# Designing a nanobody against bacterial 4-carboxymuconolactone decarboxylase

Target sequence: MSDDLKEKTRKTAELLFRGVDTSEGGDALWRQFDKELAKEISMFYTGRLYSREVLSQKQRELCVVAALTVLNRAEELRLHIHAARNVGATREEIAEVIFQMLVYGGAPVMVEGLKVAKRVLQERGEWKE

Starting nanobody, numbered sequentially along the chain: QVQLVESGGGSVQAGGSLRLSCAASGSGAGRALLAWFRQAPGKGREGVAVIFGNPKYLDAVKGRFTISQDNAKNTLYLQMNSLKPEDTAMYYCAALKAVKSYNTLLKSDAYDYWGQGTQVTVSS

Predicted starting complex, target first:
């Protein structure tokens, strides 16, 4: 197992999820079932895929927000809205992406996405009113 | 285990400046949220500043203190300008694994790991 891949995995996870509660995320669950396979998944997913530089991390996280909104995956969406904020996507940019999913997932999916975004902004102290 | 080492404390006259540093190391240090606290003699620990996306400050230090972070070095900084005698305290770095609520970011109960502190003394 490459020390370079381990380092990329660590740095990428730190950048995306510093301060974020990931205890109910996929990585935490995978490790409960099989620690070694979970490590391999994390190194491929976080280390290889998410460390690529063709997209900026901001661009990547906005794409992930769009996909997870349409797929209606609330907890994964919560983690990635936090990650989007950590890498510089604004509240307005995140909301814009979710609003646009009306066209692709319908109003119920868009509304659930907005609820998740509101939750994240509250967790971060960025929700006014 | 997150280990936190503060530095940069000292004595200055009112109106002076100091820059505090906190070096974080150990397993999970890069994932932890870091914050500055202070404790004056006979007082409880009070949150001074934290950065979670955006900075949050104790009202008494807004405009005078600036928190910043070097993620590559896992180092948190506190630039303290226009120091007042009321700022005299032991300053601590603290680490939190995961934020549960914005309201708790400056509350000492929320933090899992603590440094040994660095003394700041401001004379009139």
């Amino acid at each position: 197992m490459s020390d370079d891949l381990k380092e990329k995995t660590r740095k990428t996870a730190e950048l995306l999820f510093r301060g974020v509660d990931t205890s109910e995320g996929g990585d935490a669950l995978w490790r409960q079932f099989d620690k070694e396979l979970a490590k391999e998944i994390s190194m491929f997913y976080t280390g290889r895929l998410y460390s690529r530089e063709v997209l900026s991390q901001k661009q990547r996280e906005l794409c992930v927000v769009a996909a997870l909104t349409v797929l209606n995956r609330a907890e994964e969406l919560r983690l990635h809205i936090h990650a989007a904020r950590n890498v510089g996507a604004t509240r307005e940019e995140i909301a814009e992406v979710i609003f646009q999913m009306l066209v692709y997932g319908g109003a119920p999916v868009m509304v659930e996405g907005l609820k998740v975004a509101k939750r994240v902004l509250q967790e971060r102290g960025e929700w006014k009113e | 285990q997150v280990q936190l080492v503060e530095s940069g404390g000292g004595s200055v006259q009112a109106g002076g400046s100091l820059r505090l540093s906190c070096a974080a190391s150990g397993s999970g240090a890069g994932r932890a949220l870091l914050a500055w606290f202070r404790q004056a003699p006979g007082k409880g620990r009070e949150g001074v500043a934290v950065i979670f996306g955006n900075p949050k400050y104790l009202d008494a230090v807004k405009g005078r203190f600036t928190i910043s972070q070097d993620n590559a070095k896992n180092t948190l900084y506190l630039q303290m300008n226009s120091l007042k005698p009321e700022d005299t305290a032991m300053y601590y770095c603290a680490a939190l694994k995961a934020v549960k609520s914005y309201n708790t970011l400056l509350k000492s109960d929320a933090y899992d790991y603590w440094g040994q502190g660095t003394q700041v003394t401001v004379s009139s």

All structures and effects on binding described here are computed predictions, not measurements.

## 1. F52Y/N54F/Y102V

Problem: In the starting binder, F52 rests against target G19 and R124, N54 grazes target R85 and E126, and Y102 lies on target R124 and G125. How does F52Y/N54F/Y102V compare with this parent?

Solution: It comes out far behind in the prediction, with no reliable binding pose. Valine may cover too little of the surface under the old ring at 102, but the three effects cannot be separated.

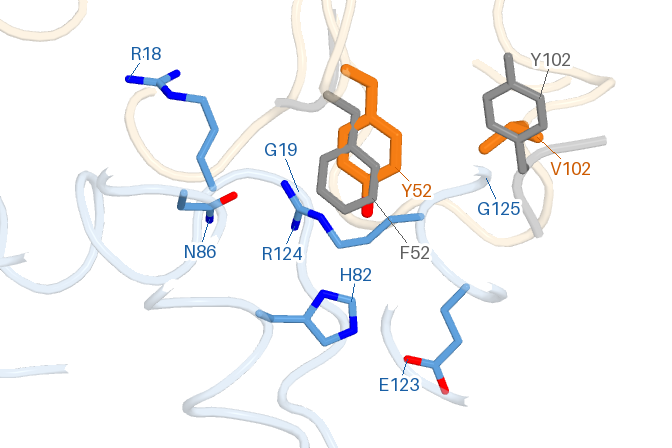
F52Y and Y102V near target G19, R124 and G125, with old side chains gray, new ones orange and target residues blue. Only one of the repeated predictions is pictured each time, with dashes for its possible hydrogen bonds; some don't hold up in repeat predictions, and the text doesn't count them.

## 2. R31E/N54K/A98Y

Problem: Binder R31 touches target E14 and hydrogen-bonds to target G19 and T22. Binder N54 brushes target R85 and E126, and A98 sits against target D21. What follows from R31E/N54K/A98Y?

Solution: The prediction puts it far behind, and its placement is uncertain. Glutamate could be repelled by target E14, and tyrosine could crowd target D21.

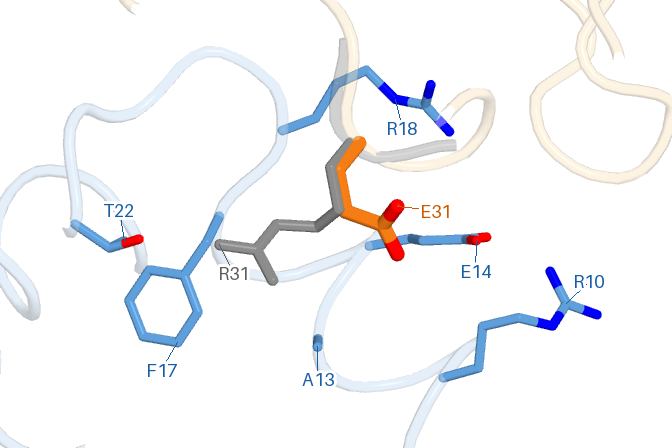
R31E, laid onto the parent's pose, near target E14, F17 and T22.

## 3. G30K/R31Y/F52Y

Problem: The backbone of binder G30 hydrogen-bonds to target R18, R31 contacts target E14, G19 and T22, and F52 meets target G19 and R124. How does G30K/R31Y/F52Y fare?

Solution: This variant falls far behind, without a dependable modelled complex. A side chain at 30 might disturb the backbone's approach to target R18, though either tyrosine could also contribute.

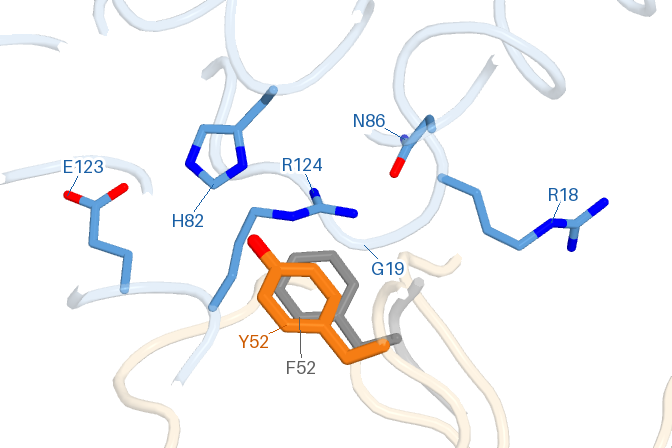
F52Y, superimposed on the parent's pose, near target G19, H82 and R124.

## 4. R31Q/N54S/V99F/Y102F

Problem: Binder R31 and V99 both pair backbones with target G19, and R31 also meets target E14 and T22. Binder N54 skims target R85 and E126, while Y102 covers target R124 and G125. Where does R31Q/N54S/V99F/Y102F land?

Solution: It lands far behind in the prediction. No trustworthy pose emerges to explain why, although a bulky ring at 99 might disrupt the backbone pairing.

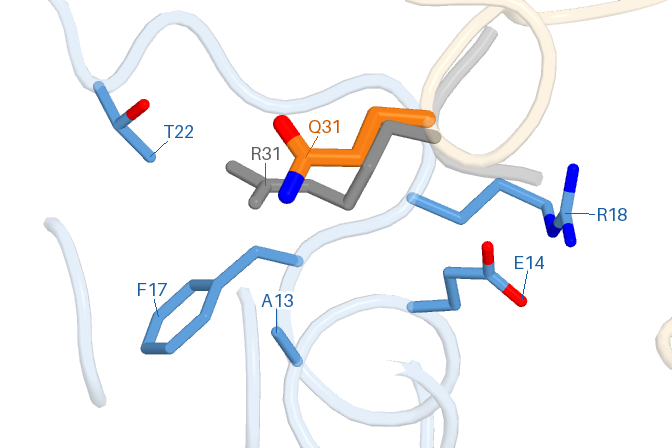
R31Q beside target E14, F17 and T22.

## 5. A98G

Problem: The methyl-bearing binder residue A98 presses against target D21. What happens when A98G removes that methyl?

Solution: The variant comes out ahead in the prediction and becomes the parent. Binder G98 lightly touches target G19, V20 and D21, and binder R31 gains contact with target F17. Glycine's small size or flexibility probably lets the binder settle better around this target loop.

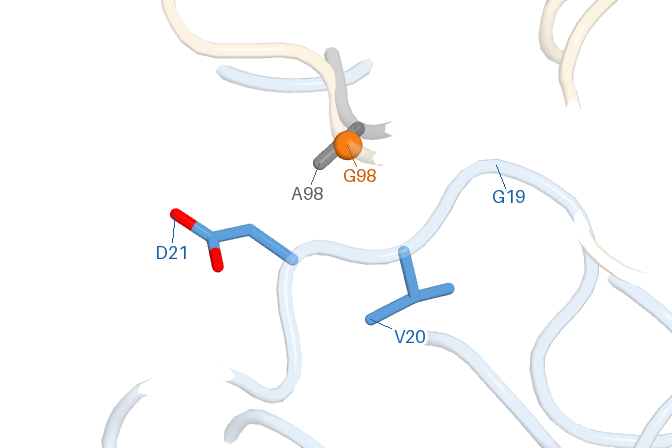
A98G beside target G19, V20 and D21.

## 6. G98V

Problem: Binder G98 just reaches target G19, V20 and D21. What does G98V do?

Solution: This lone mutation leaves the design far behind in the prediction, with no credible pose. Glycine beats both alanine and branched valine, suggesting that there is very little room here. A light contact need not mean a cavity waiting to be filled.

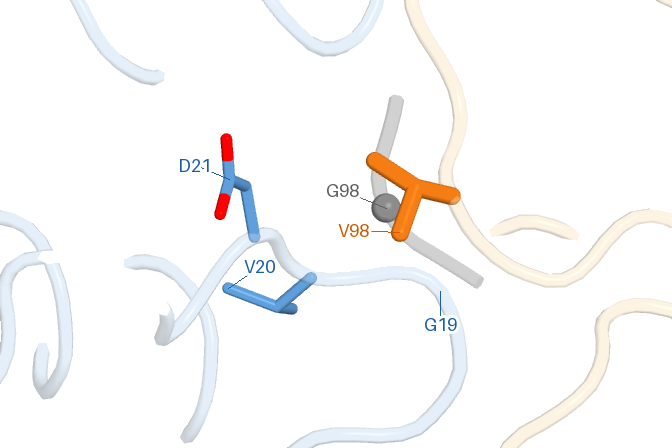
G98V next to target G19, V20 and D21.

## 7. R31D/L33K/Y102F

Problem: Binder R31 lies along target A13, E14 and F17 and bonds to target G19 and T22. Binder L33 grazes target G19, and Y102 rests on target R124 and G125. How does R31D/L33K/Y102F compare?

Solution: It comes out far behind, and the prediction finds no firm placement. Aspartate near target E14 may be unfavorable, as may a charge replacing the nonpolar leucine.

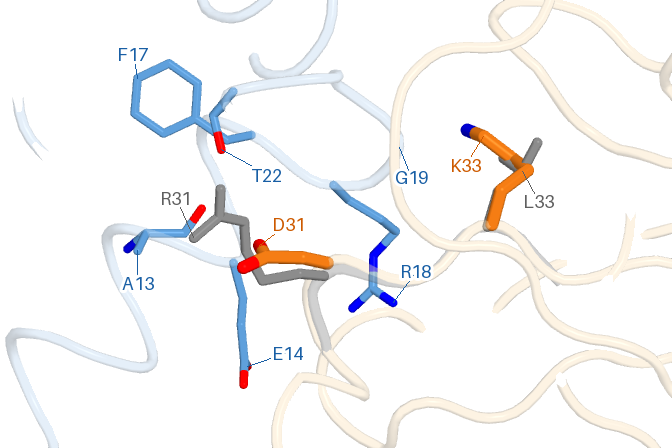
R31D and L33K, laid onto the parent's pose, near target E14, F17 and G19.

## 8. A32Y/F52W

Problem: Binder A32 brushes target R18, and F52 sits against target G19 and R124. What is the effect of A32Y/F52W?

Solution: The pair comes out ahead in the prediction and is carried forward. Binder Y32 still only brushes target R18. Binder W52 keeps the old contacts, adds target V20 and H82, and hydrogen-bonds to the backbone of target R18. Tryptophan's larger ring and NH donor plausibly help, though neither mutation is tested alone.

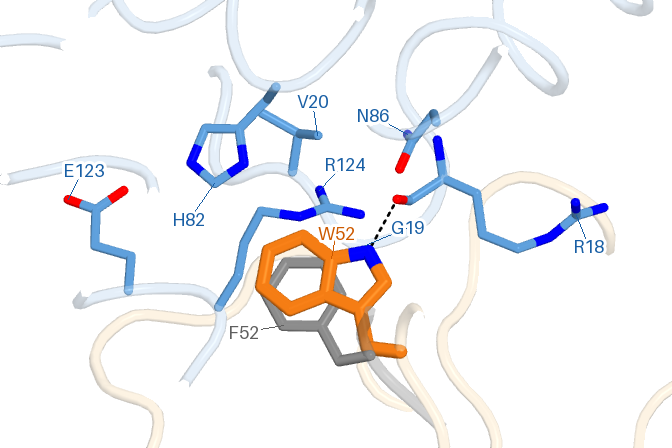
F52W among target R18, G19, V20, H82 and R124.

## 9. Y32R/L33G

Problem: Binder Y32 and L33 make glancing contacts with target R18 and G19, respectively. How does Y32R/L33G turn out?

Solution: The prediction places it far behind, with no convincing pose. Such slight contacts do not explain the drop. Arginine may repel target R18, or glycine may deprive the binder's loop of support.

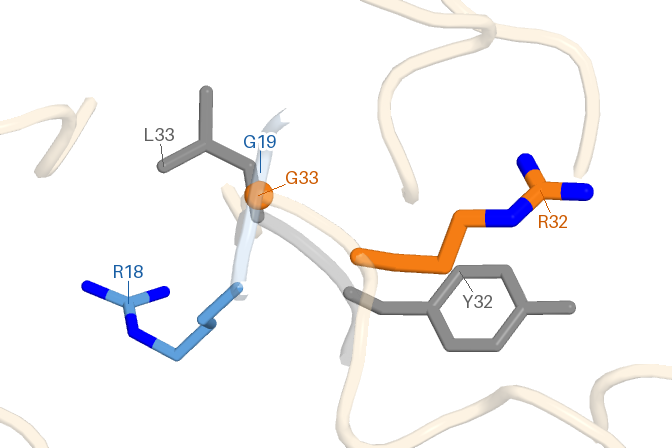
Y32R and L33G near target R18 and G19.

## 10. W52L/G98S/V99I

Problem: Binder W52 bonds to target R18 and nestles among target G19, V20, H82 and R124. Binder G98 skims target G19 to D21, and V99 pairs backbones with target G19. What comes of W52L/G98S/V99I?

Solution: The variant ends up far behind in the prediction and cannot be placed reliably. Leucine lacks tryptophan's broad face and NH donor, and serine adds bulk at 98. Either could be costly.

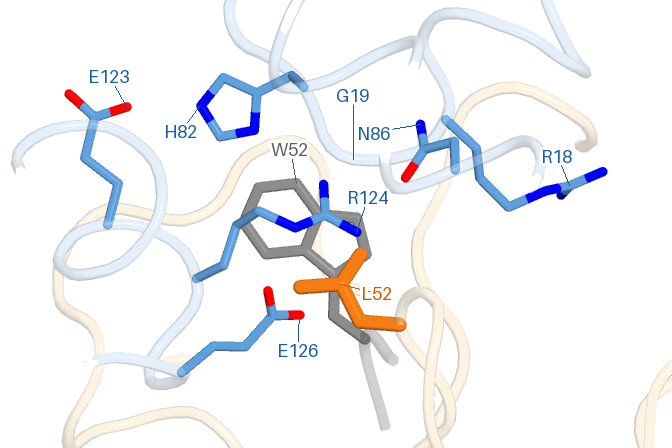
W52L near target R18, G19, H82 and R124.

## 11. R31L

Problem: Binder R31 leans on target A13, E14 and F17 and shares a backbone hydrogen bond with target G19. What does R31L change?

Solution: It comes out about level in the prediction, so the parent stays. Leucine keeps the backbone bond and the contacts with target E14 and F17. Binder Y32 gains a backbone bond to target R18, while binder K100 loses its packing against target D21. Position 31 apparently needs nonpolar contact more than positive charge.

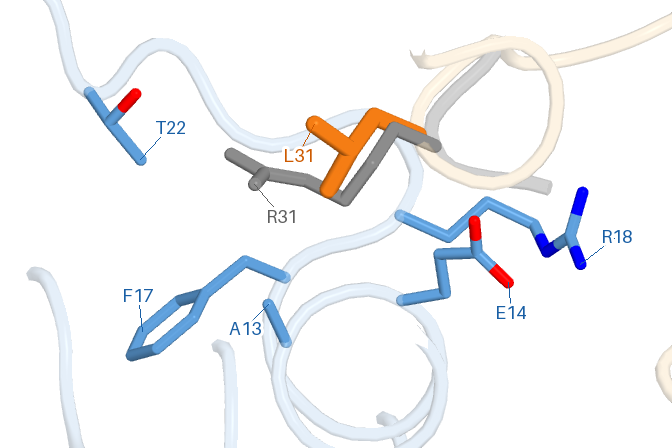
R31L beside target A13, E14 and F17.

## 12. R31L/L33V/N54Q/A110L

Problem: Binder R31 contacts target A13, E14, F17 and G19. Binder L33 grazes target G19, N54 grazes target E126, and A110 has no lasting target contact. How does R31L/L33V/N54Q/A110L fare?

Solution: It moves ahead in the prediction and becomes the parent. Binder L31 and V33 keep the old contacts, while Q54 and L110 make no steady ones. Elsewhere, binder V99 now presses on target G19, Y102 pairs backbones with target E123, and K100 loses packing against target D21. Since R31L alone is neutral, the other mutations probably contribute, perhaps by shifting the loops.

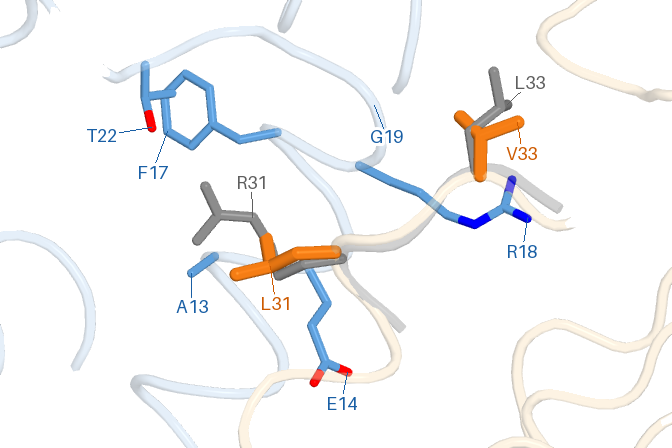
R31L and L33V near target A13, E14, F17 and G19.

## 13. L31F/W52P/Y102N

Problem: Binder L31 meets target A13, E14, F17 and G19, W52 meets target R18, G19, H82 and R124, and Y102 runs along target E123 to G125. Where does L31F/W52P/Y102N land?

Solution: It comes out far behind, lacking a reliable predicted pose. Removing both rings that touch target R124 is a likely cause, and proline may also distort the binder's backbone.

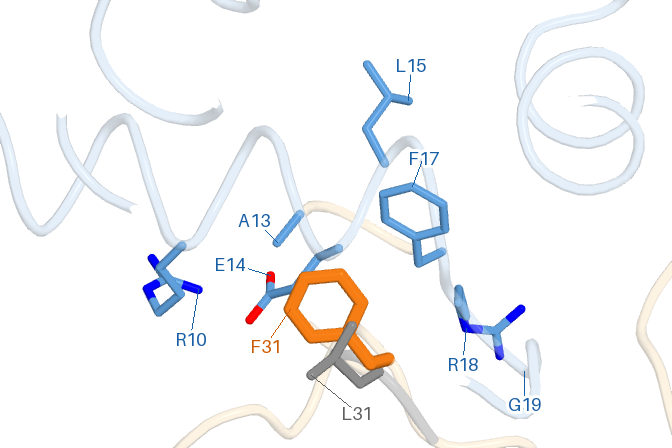
L31F, superimposed on the parent's pose, near target A13, E14 and F17.

## 14. Y32P/Y102L

Problem: The backbone of binder Y32 bonds to target R18. Binder Y102 pairs backbones with target E123 and covers target R124 and G125. What does Y32P/Y102L do?

Solution: In the prediction it drops far behind, with no settled placement. Proline restricts the backbone and removes its NH, while leucine lacks a flat ring. Either change might be responsible.

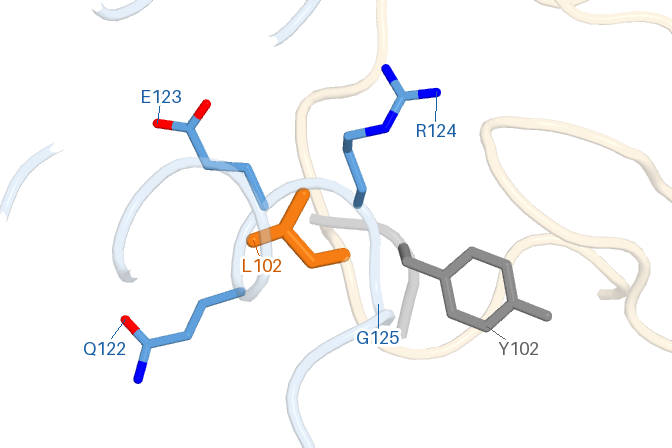
Y102L beside target E123, R124 and G125.

## 15. S101D/Y102F/D109E

Problem: Binder S101 brushes target E123, Y102 contacts target E123 to G125, and D109 has no persistent target contact. How does S101D/Y102F/D109E compare?

Solution: This variant comes out ahead in the prediction and is the new parent. Binder F102 keeps tyrosine's contacts, so the hydroxyl seems dispensable. Binder D101 grazes target Q122 and E123, and binder E109 makes no steady contact. A new hydrogen bond from binder Q54 to the backbone of target R124 may help, but no single mutation can be credited.

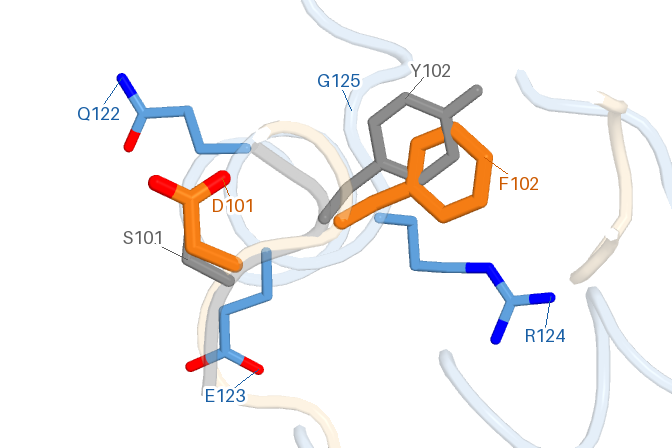
S101D and Y102F near target Q122, E123, R124 and G125.

## 16. G30V

Problem: Binder G30 hydrogen-bonds through its backbone to target R18. What is the effect of G30V?

Solution: The prediction puts it far behind. Valine keeps the bond and adds contacts with target R10 and E14, but binder L31 loses packing against target E14, as does binder N71 against target R18. The added side chain probably displaces its neighbors or strains a turn suited to glycine.

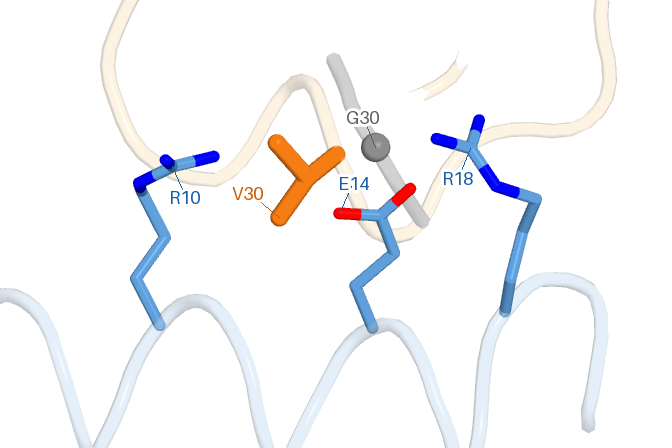
G30V among target R10, E14 and R18.

## 17. Y32N/V99A

Problem: Binder Y32 skims target R18, while V99 both rests on target G19 and pairs with its backbone. How does Y32N/V99A turn out?

Solution: It comes out behind in the prediction. Binder N32 grazes target R18 and G19, and A99 keeps only its backbone bond. Binder V33, W52 and K100 gain packing against target G19, E123 and D21, respectively, but W52 loses its bond to target R18 and its contact with target V20. The larger original residues may help hold the tryptophan in position.

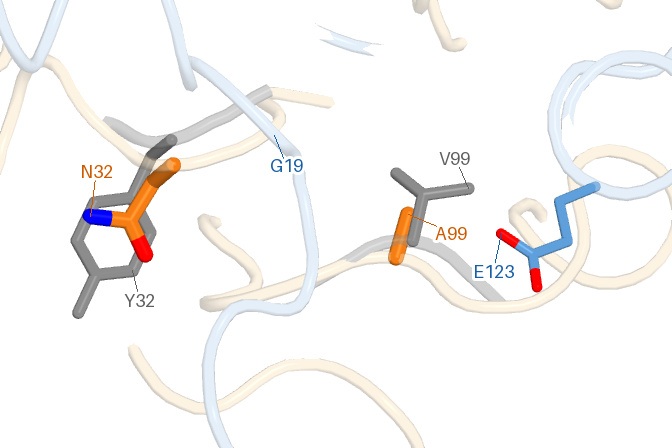
Y32N and V99A with target G19 and E123.

## 18. G30Y/W52H/G98T

Problem: Binder G30 and W52 both bond to target R18, W52 also touches target G19, V20, H82 and R124, and G98 skims target G19 to D21. What follows from G30Y/W52H/G98T?

Solution: The variant falls far behind, with no dependable predicted pose. Both glycines have already proved sensitive to added bulk, so crowding is plausible, and histidine offers less surface than tryptophan.

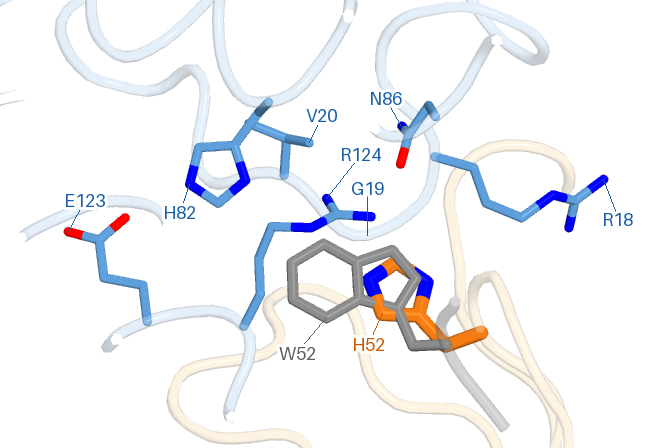
W52H near target R18, G19, V20, H82 and R124.

## What the target wants from a binder

The best design is variant 15, which comes out far ahead of the start and has a confidently predicted interface. It carries R31L/A32Y/L33V/F52W/N54Q/A98G/S101D/Y102F/D109E/A110L.

Final sequence: QVQLVESGGGSVQAGGSLRLSCAASGSGAGLYVLAWFRQAPGKGREGVAVIWGQPKYLDAVKGRFTISQDNAKNTLYLQMNSLKPEDTAMYYCAALKGVKDFNTLLKSELYDYWGQGTQVTVSS

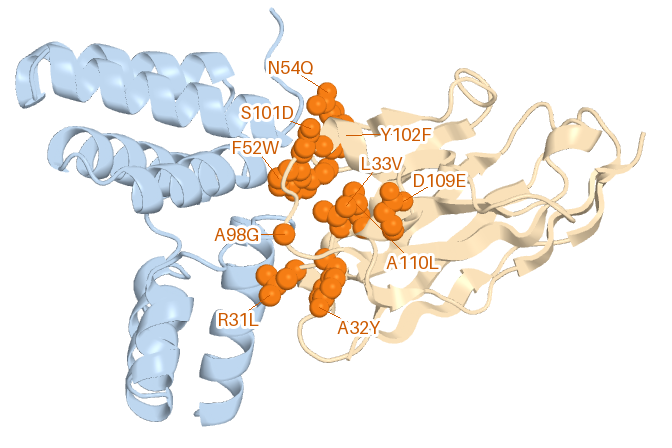
The whole final complex, with the target pale blue, the binder pale orange and side chains that differ from the start as orange spheres.

The predictions favor a close fit around the target loop from R18 to D21. Binder L31 and V99 pair backbones with target G19, binder G30 and N74 hydrogen-bond to target R18, and binder N71 rests against that same arginine. Binder K100 forms a salt bridge with target D21. At a second patch, binder Q54 and F102 bond to the backbone of target E123 to G125.

The favored binder side chains are tryptophan at 52, bridging both patches, an aromatic ring at 102, valine at 99, and leucine or arginine at 31 to lie along target E14 and F17. Glycine is preferred at 30 and 98.

The clearest thing to avoid is added bulk at those two glycines. With less certainty, because the mutations come in groups, the predictions also disfavor acidic or aromatic residues at 31, glycine or lysine at 33, and smaller residues in place of the rings at 52 and 102.